Redesigning a minibinder against an MTH1187 family protein

A methionine on a loop beside a set of beta strands is the most distinctive residue of this site, which belongs to a bacterial thiamine-binding protein of the MTH1187 family. The binder is an 80-residue miniprotein that meets it with two helices. All structures and binding effects described here are computed, and none is measured.

Target sequence: MATASLTISADTGDGIREYVAIALDVLDELGIHYELTSMATNMEGDVATLCHALTLIHERCHAHGAVRVGSLLKIDDRIDTAQTLASKIQHVQAYRARASAKG

Starting binder: SQEEFQEQVLQMLREVMAFHMYMNVIQHGKSVDSVYEYLKELMEEYVEEQAARLPIDAEKVKAEALEILESFRDLFKALQ

The predicted pose of the binder on its target:
């Protein structure tokens, strides 16, 4: 299982929120777990599923009215352990708790 | 380490800022200044979001990210 971040840019108007909403709808329909941030949508899944999601997102953004859609998909894929958005955070929270206890 | 987490946040910002400058200014024809202000707001929000879950110095990271964003602004103004 991989983790990824996705950023979408579409050529139409001020409708960034509606294109983000389209992306989230696709992720929901595919059962992909995600966490939204101001810079990107963080997700987890196998690489094939994440790439399929991106294909659908582009198709739906075009169907919505965008003539030109750009996307940035950054995938962190490793085969020696399962990664989740939660597992990446859990290591940091343990570090912070230890650092605070020392202070 | 704090430095490693700060570098990870700055690298993510660098990549997304470059993407937005390229797509919104070059491909979508939006003004460099409007994209700069949009990215500055998102950057400040992102750094605060990351500081809630990572051991980073939010004010230091914002200052460094702003320098990066200003460099993109100057570059893309020169390309117009």
């Amino acid at each position: 299982m991989a983790t990824a971040s996705l950023t979408i840019s579409a050529d139409t108007g001020d409708g960034i929120r509606e294109y983000v909403a389209i992306a989230l709808d696709v992720l929901d329909e595919l059962g992909i777990h995600y966490e939204l941030t101001s810079m990107a949508t963080n997700m987890e899944g196998d690489v094939a599923t994440l790439c399929h999601a991106l294909t659908l997102i582009h198709e739906r953004c075009h169907a919505h009215g965008a003539v030109r859609v750009g996307s940035l998909l950054k995938i962190d894929d490793r085969i020696d352990t399962a990664q989740t958005l939660a597992s990446k955070i859990q290591h940091v929270q343990a570090y912070r708790a230890r650092a605070s206890a020392k202070g | 380490s704090q430095e490693e987490f700060q570098e990870q946040v700055l690298q993510m910002l660098r990549e997304v800022m470059a993407f937005h400058m390229y797509m919104n200014v070059i491909q979508h024809g939006k003004s460099v200044d409007s994209v700069y202000e949009y990215l500055k707001e998102l950057m400040e929000e992102y750094v605060e979001e990351q500081a809630a879950r990572l051991p980073i110095d939010a004010e230091k990271v914002k200052a460094e990210a702003l320098e990066i964003l200003e460099s993109f602004r100057d570059l893309f103004k020169a390309l117009q």

At the start, binder helix 1 lies across the target's strands around T7, S9 and G70, while helix 2 runs past the target's S38 and that methionine, M39. Mutations are always in the binder. Each mutant is built on and compared with the working design, meaning the best one so far.

The first mutant combines V to Y at position 16 with F to S at position 19. V16 rests against the target's M39, and F19 spreads over its T7, S9, G70, S71 and L72. The pair scores below the starting design and is dropped. Y16 reaches the target's A40 as well as M39, but S19 only grazes L72. Lost aromatic coverage is a plausible cause, though the two mutations cannot be separated here.

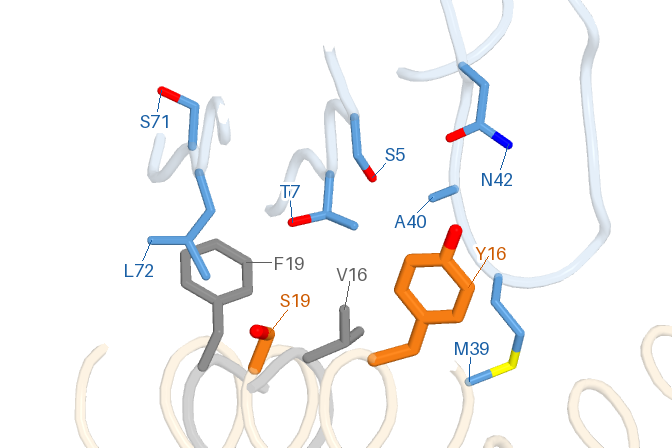
V to Y at 16 and F to S at 19 near target T7, M39, A40 and L72, with old side chains gray, new ones orange and target residues blue. Here and below, any dashes link polar atoms that lie close in one sampled model; the text goes by what most predictions agree on, which may be fewer bonds.

Next is H to Y at position 28, in helix 1. The histidine hydrogen bonds to the target's S9 and leans on A10, D11 and R68. This mutation is predicted to stabilize the complex and joins the working design. Tyrosine keeps those partners, lies against S9 and adds a hydrogen bond to its backbone, although binder N24 loses its own bond to S9. The longer ring probably fills the spot better while still offering a polar tip.

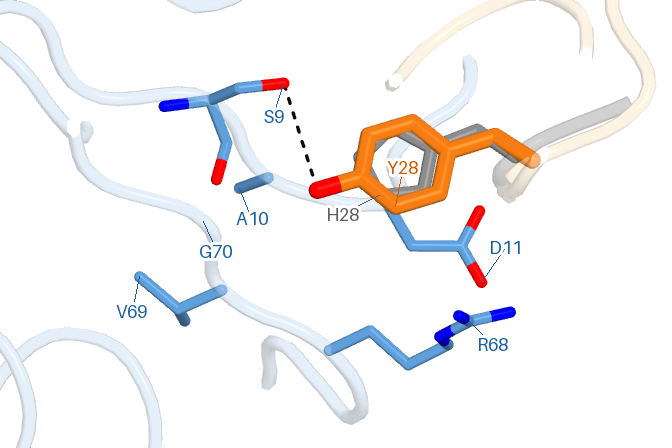
H to Y at 28, with target S9, A10, D11 and R68.

E to D at position 48 shortens a helix 2 residue with no lasting target contact. The modelled interaction is essentially unchanged, so E48 stays. Aspartate keeps the charge and finds no partner either.

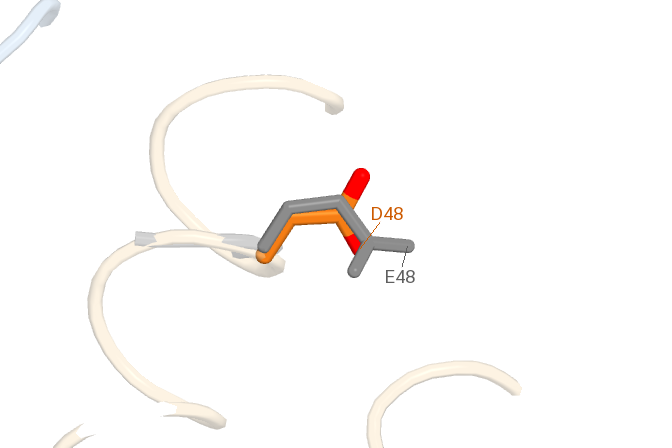
E to D at 48, with no target residue near enough to draw.

K to R at position 30 alters a binder loop residue that just brushes the target's A10. It is expected to enhance affinity and is carried forward. Arginine hydrogen bonds to the backbone of target G13. Its guanidinium group is well suited to exposed loop carbonyls, which may explain the gain in this setting.

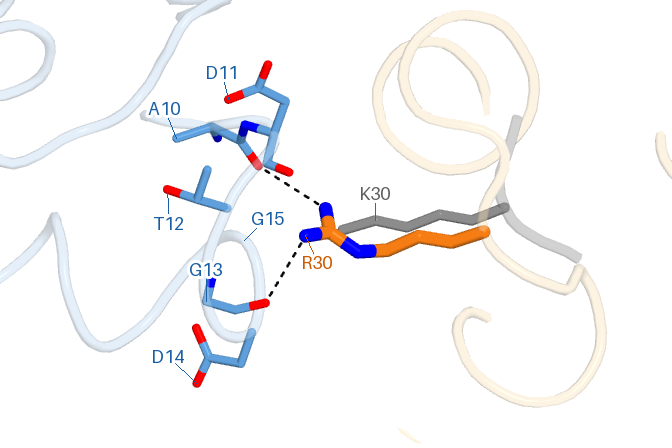
K to R at 30, beside the target loop from A10 to G15.

E to Y at position 45 replaces a helix 2 glutamate in marginal contact with the target's S38. The modelled interaction gets weaker, and the mutant is set aside. Tyrosine makes the same faint contact, so the contacts offer no explanation.

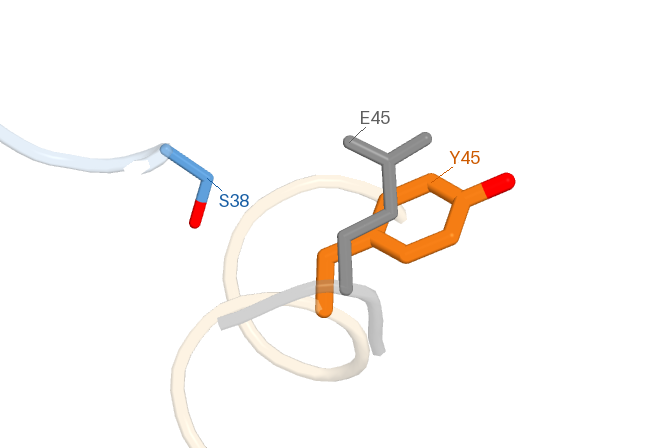
E to Y at 45, with target S38.

E to D at position 45 shortens that same glutamate near S38. It scores below the working design and is not kept. Aspartate also only skims S38. Binder M23 slips off the target's S9 while binder R53 gains a salt bridge to E35, but neither shift clearly accounts for the result.

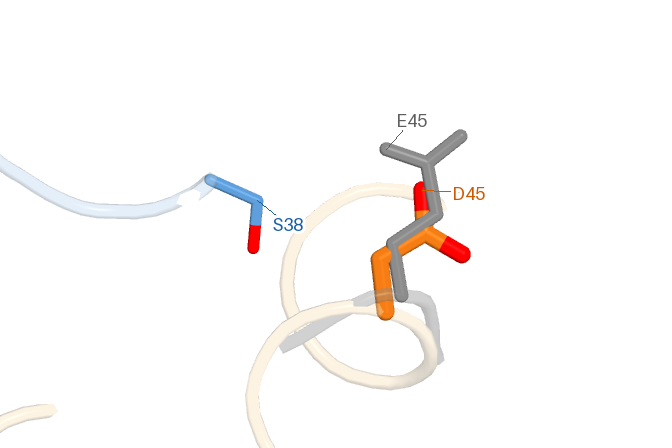
E to D at 45, with target S38.

The next mutant pairs E to N at position 15 with F to I at position 19. E15 forms a salt bridge with the target's K74, and F19 covers the strands. Together they are predicted to destabilize the complex severely and are discarded. No reliable binding arrangement emerges. A charge pair and a flat ring disappear at once, and either loss could matter.

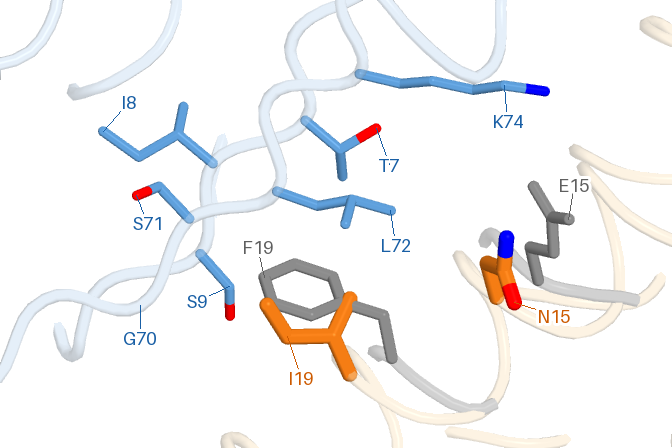
E to N at 15 and F to I at 19, with target T7, S9, G70, L72 and K74.

Y to E at position 28 comes with Y to F at position 46. Y28 bonds to the target's S9 backbone and touches A10 and D11, while Y46 lies against T37 and M39 and has a backbone hydrogen bond with S38. The mutant scores far below the working design, so both tyrosines stay. F46 preserves the old contacts. E28 gains a salt bridge to the target's R68, but loses S9 and A10 and sits near the negative D11. That makes E28 the likelier culprit, though it is not tested alone.

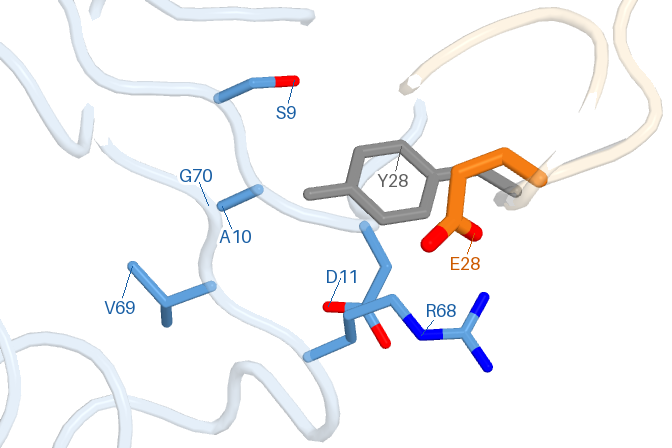
Y to E at 28, with target S9, A10, D11 and R68.

E to N at position 49 changes a helix 2 residue that touches the target's T37 and hydrogen bonds to the S38 backbone. Predicted affinity stays about level, and E49 is retained. Asparagine makes no persistent contact, which suggests that these interactions contribute little.

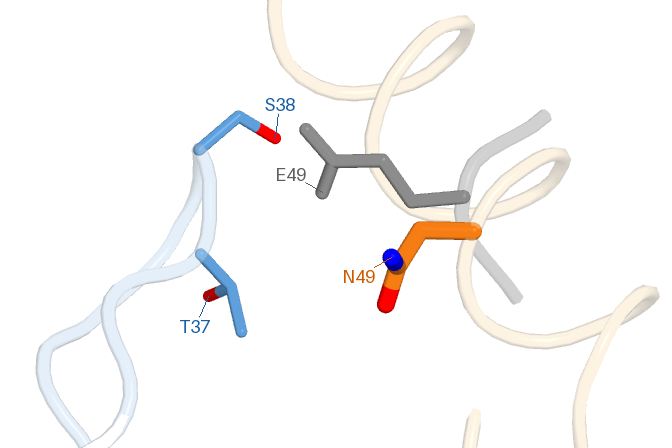
E to N at 49, with target T37 and S38.

M to T at position 23 is combined with R to Q at position 30. M23 sits against the target's S9, and R30 bonds to the G13 backbone. The modelled interaction gets much weaker, and neither is kept. T23 and Q30 hardly reach those partners, and binder Q27 loses a hydrogen bond to the target's R68. Both replacements may simply be too short.

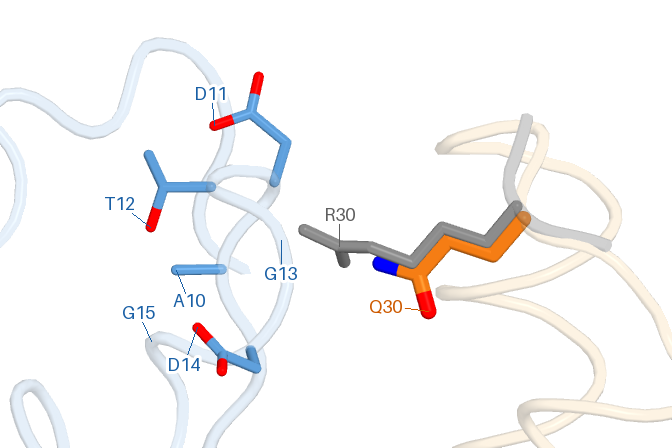
R to Q at 30, beside the target loop from A10 to G15.

Another mutant changes the same contacts with S9 and G13, using M to N at position 23 and R to Y at position 30. It is expected to reduce affinity sharply and is dropped. Y30 finds the backbone of target T12, while N23 scarcely meets S9. Both double mutants give up methionine's long nonpolar reach, which casts suspicion on position 23 without isolating it.

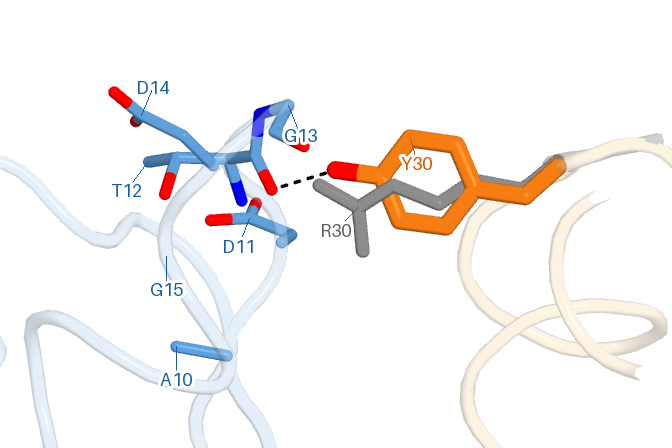
R to Y at 30, with target D11, T12 and G13.

F to E at position 19 swaps the ring over the target's T7, S9 and G70 to L72 for an acid. On its own, this mutation scores far below the working design and is rejected. The binder can no longer be placed with confidence. Probably the strand surface needs a broad nonpolar cover, and burying a charge there is costly.

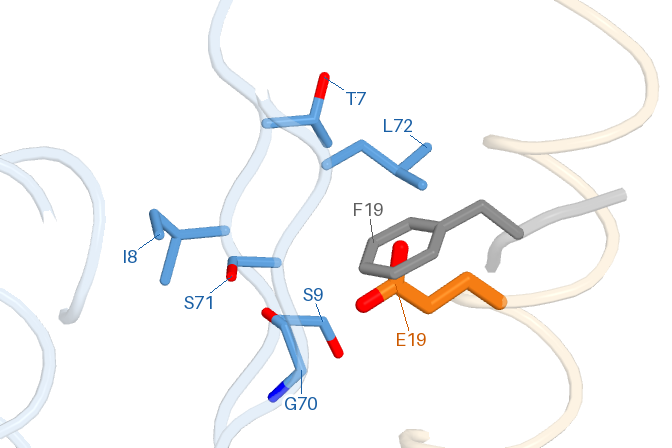
F to E at 19, with target T7, S9, G70, S71 and L72.

L to D at position 42 replaces a helix 2 leucine that touches the target's M39 and has a backbone hydrogen bond with S38. The modelled interaction holds about steady, and L42 stays. D42 makes only glancing contact with both, but binder E45 and E49 gain hydrogen bonds to S38. These may offset the loss.

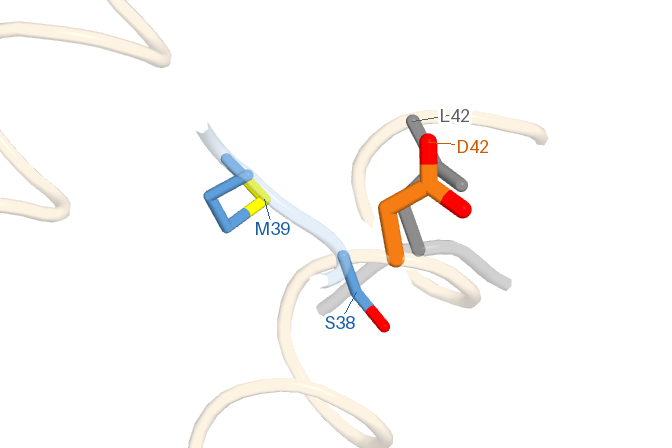
L to D at 42, with target S38 and M39.

F to K at position 19 and Y to W at position 46 alter the ring over the target's strands and the ring against its T37 and M39. The pair is predicted to destabilize the complex greatly and is discarded. There is no trustworthy pose to inspect. Lysine could be unwelcome for the same reason as glutamate, and tryptophan's share is unknown.

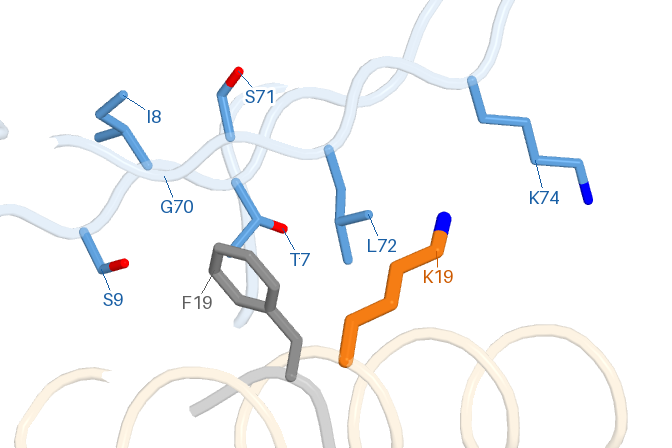
F to K at 19, with target T7, S9, G70, L72 and K74.

L to F at position 42 enlarges the leucine beside the target's S38 and M39. The modelled interaction gets far weaker, so leucine remains. F42 keeps the backbone bond and presses against S38 instead of M39, while binder M23 and Y38 lose the target's S9 and I16, respectively. Since the smaller aspartate is tolerated, bulk seems to be the problem.

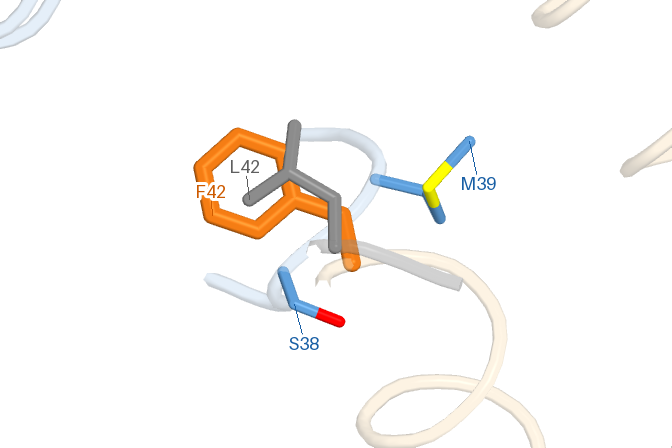
L to F at 42, with target S38 and M39.

F to N at position 19 puts a small neutral amide in place of the ring on the strands. It is expected to reduce affinity heavily and is not kept. Again the pose is unreliable. Unwanted charge therefore cannot be the whole story, and the ring's size and nonpolar face probably matter.

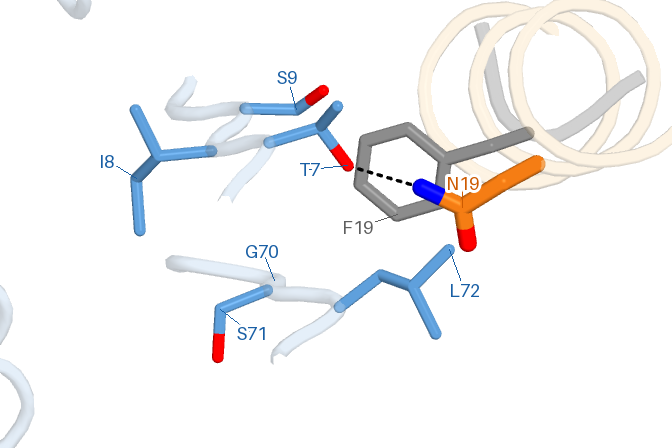
F to N at 19, with target T7, S9, G70, S71 and L72.

Q to E at position 27 is paired with R to Q at position 53. Q27 lies along the target's R68 and hydrogen bonds to it, while R53 has no stable partner in the working design. The mutant scores below that design and is dropped. E27 trades a hydrogen bond for a salt bridge with R68, and Q53 brushes the target's V92 and R96. The contacts do not explain the decline, but a new charge pair evidently guarantees nothing.

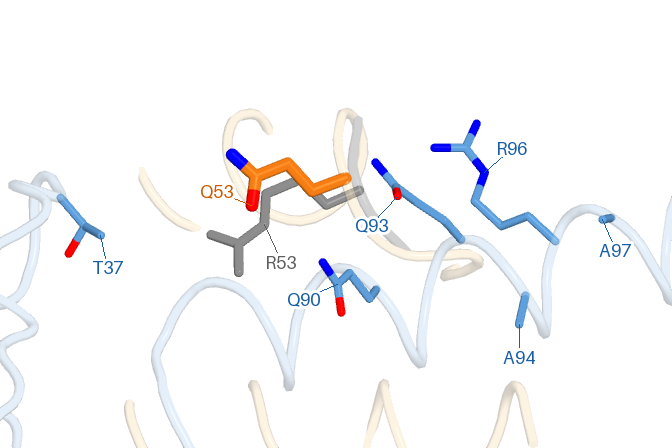
R to Q at 53, with target T37, Q93, R96 and A97.

Y to I at position 38 comes with E to D at position 45, both in helix 2. Y38 touches the target's I16, and E45 skims its S38. The pair is predicted to stabilize the complex, and both enter the working design. I38 nestles against the target's D14, I16 and R17, while D45 remains marginal. Binder N24 and R30 also gain contact with the target's G15 and D14, respectively. Because D45 alone scores below the same parent, isoleucine is the likely source of the gain, perhaps because its compact shape lets the target loop settle closer.

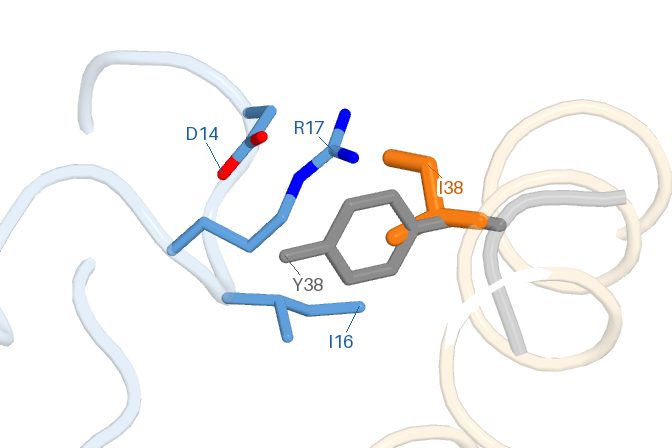
Y to I at 38, with target D14, I16 and R17.

R to E at position 30 reverses the charge of a residue that now bonds to the target's D11 and G13 backbones and touches D14. The mutant scores about level with the working design, so R30 stays. E30 has no lasting contact, while binder M23 and N24 shift to the target's G70 and I16, respectively. Arginine's bonds thus look dispensable in this background, despite the earlier gain.

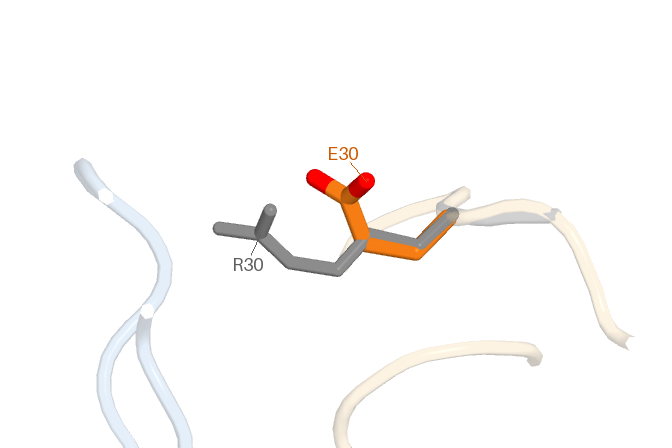
R to E at 30, with the old binder overlaid on the new pose and no target residue near enough to draw.

The best design overall carries H to Y at position 28, K to R at position 30, Y to I at position 38 and E to D at position 45. It scores far above the start, and its interface is predicted with confidence.

Final binder: SQEEFQEQVLQMLREVMAFHMYMNVIQYGRSVDSVYEILKELMEDYVEEQAARLPIDAEKVKAEALEILESFRDLFKALQ

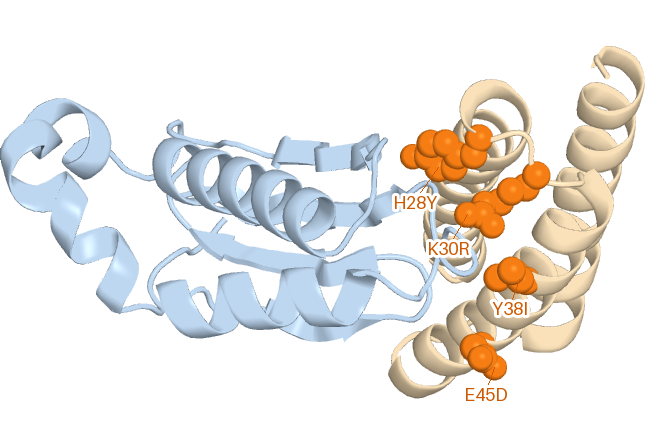
The final complex, with the target pale blue, the binder pale orange and the side chains that differ from the start as orange spheres.

For this target, the predictions favor a broad aromatic side chain at binder position 19, covering the target's T7, S9 and G70 to L72. Every mutant lacking that phenylalanine scores lower. They also favor tyrosine at 28, bonding to the backbone around target S9, and probably a compact hydrophobic residue at 38, against target D14, I16 and R17. Binder M23 on S9, E15 paired with K74, Q27 on R68 and Y46 against T37 and M39 are sensible to keep, although none is changed alone. Arginine at 30 beats lysine but later proves replaceable, and positions 48 and 49 tolerate the substitutions tried.

The predictions argue against polar or charged residues at 19, a bulky ring at 42, and tyrosine or an unaccompanied aspartate at 45. Less certainly, they disfavor short polar residues at 23 and an acid at 28, next to the target's D11.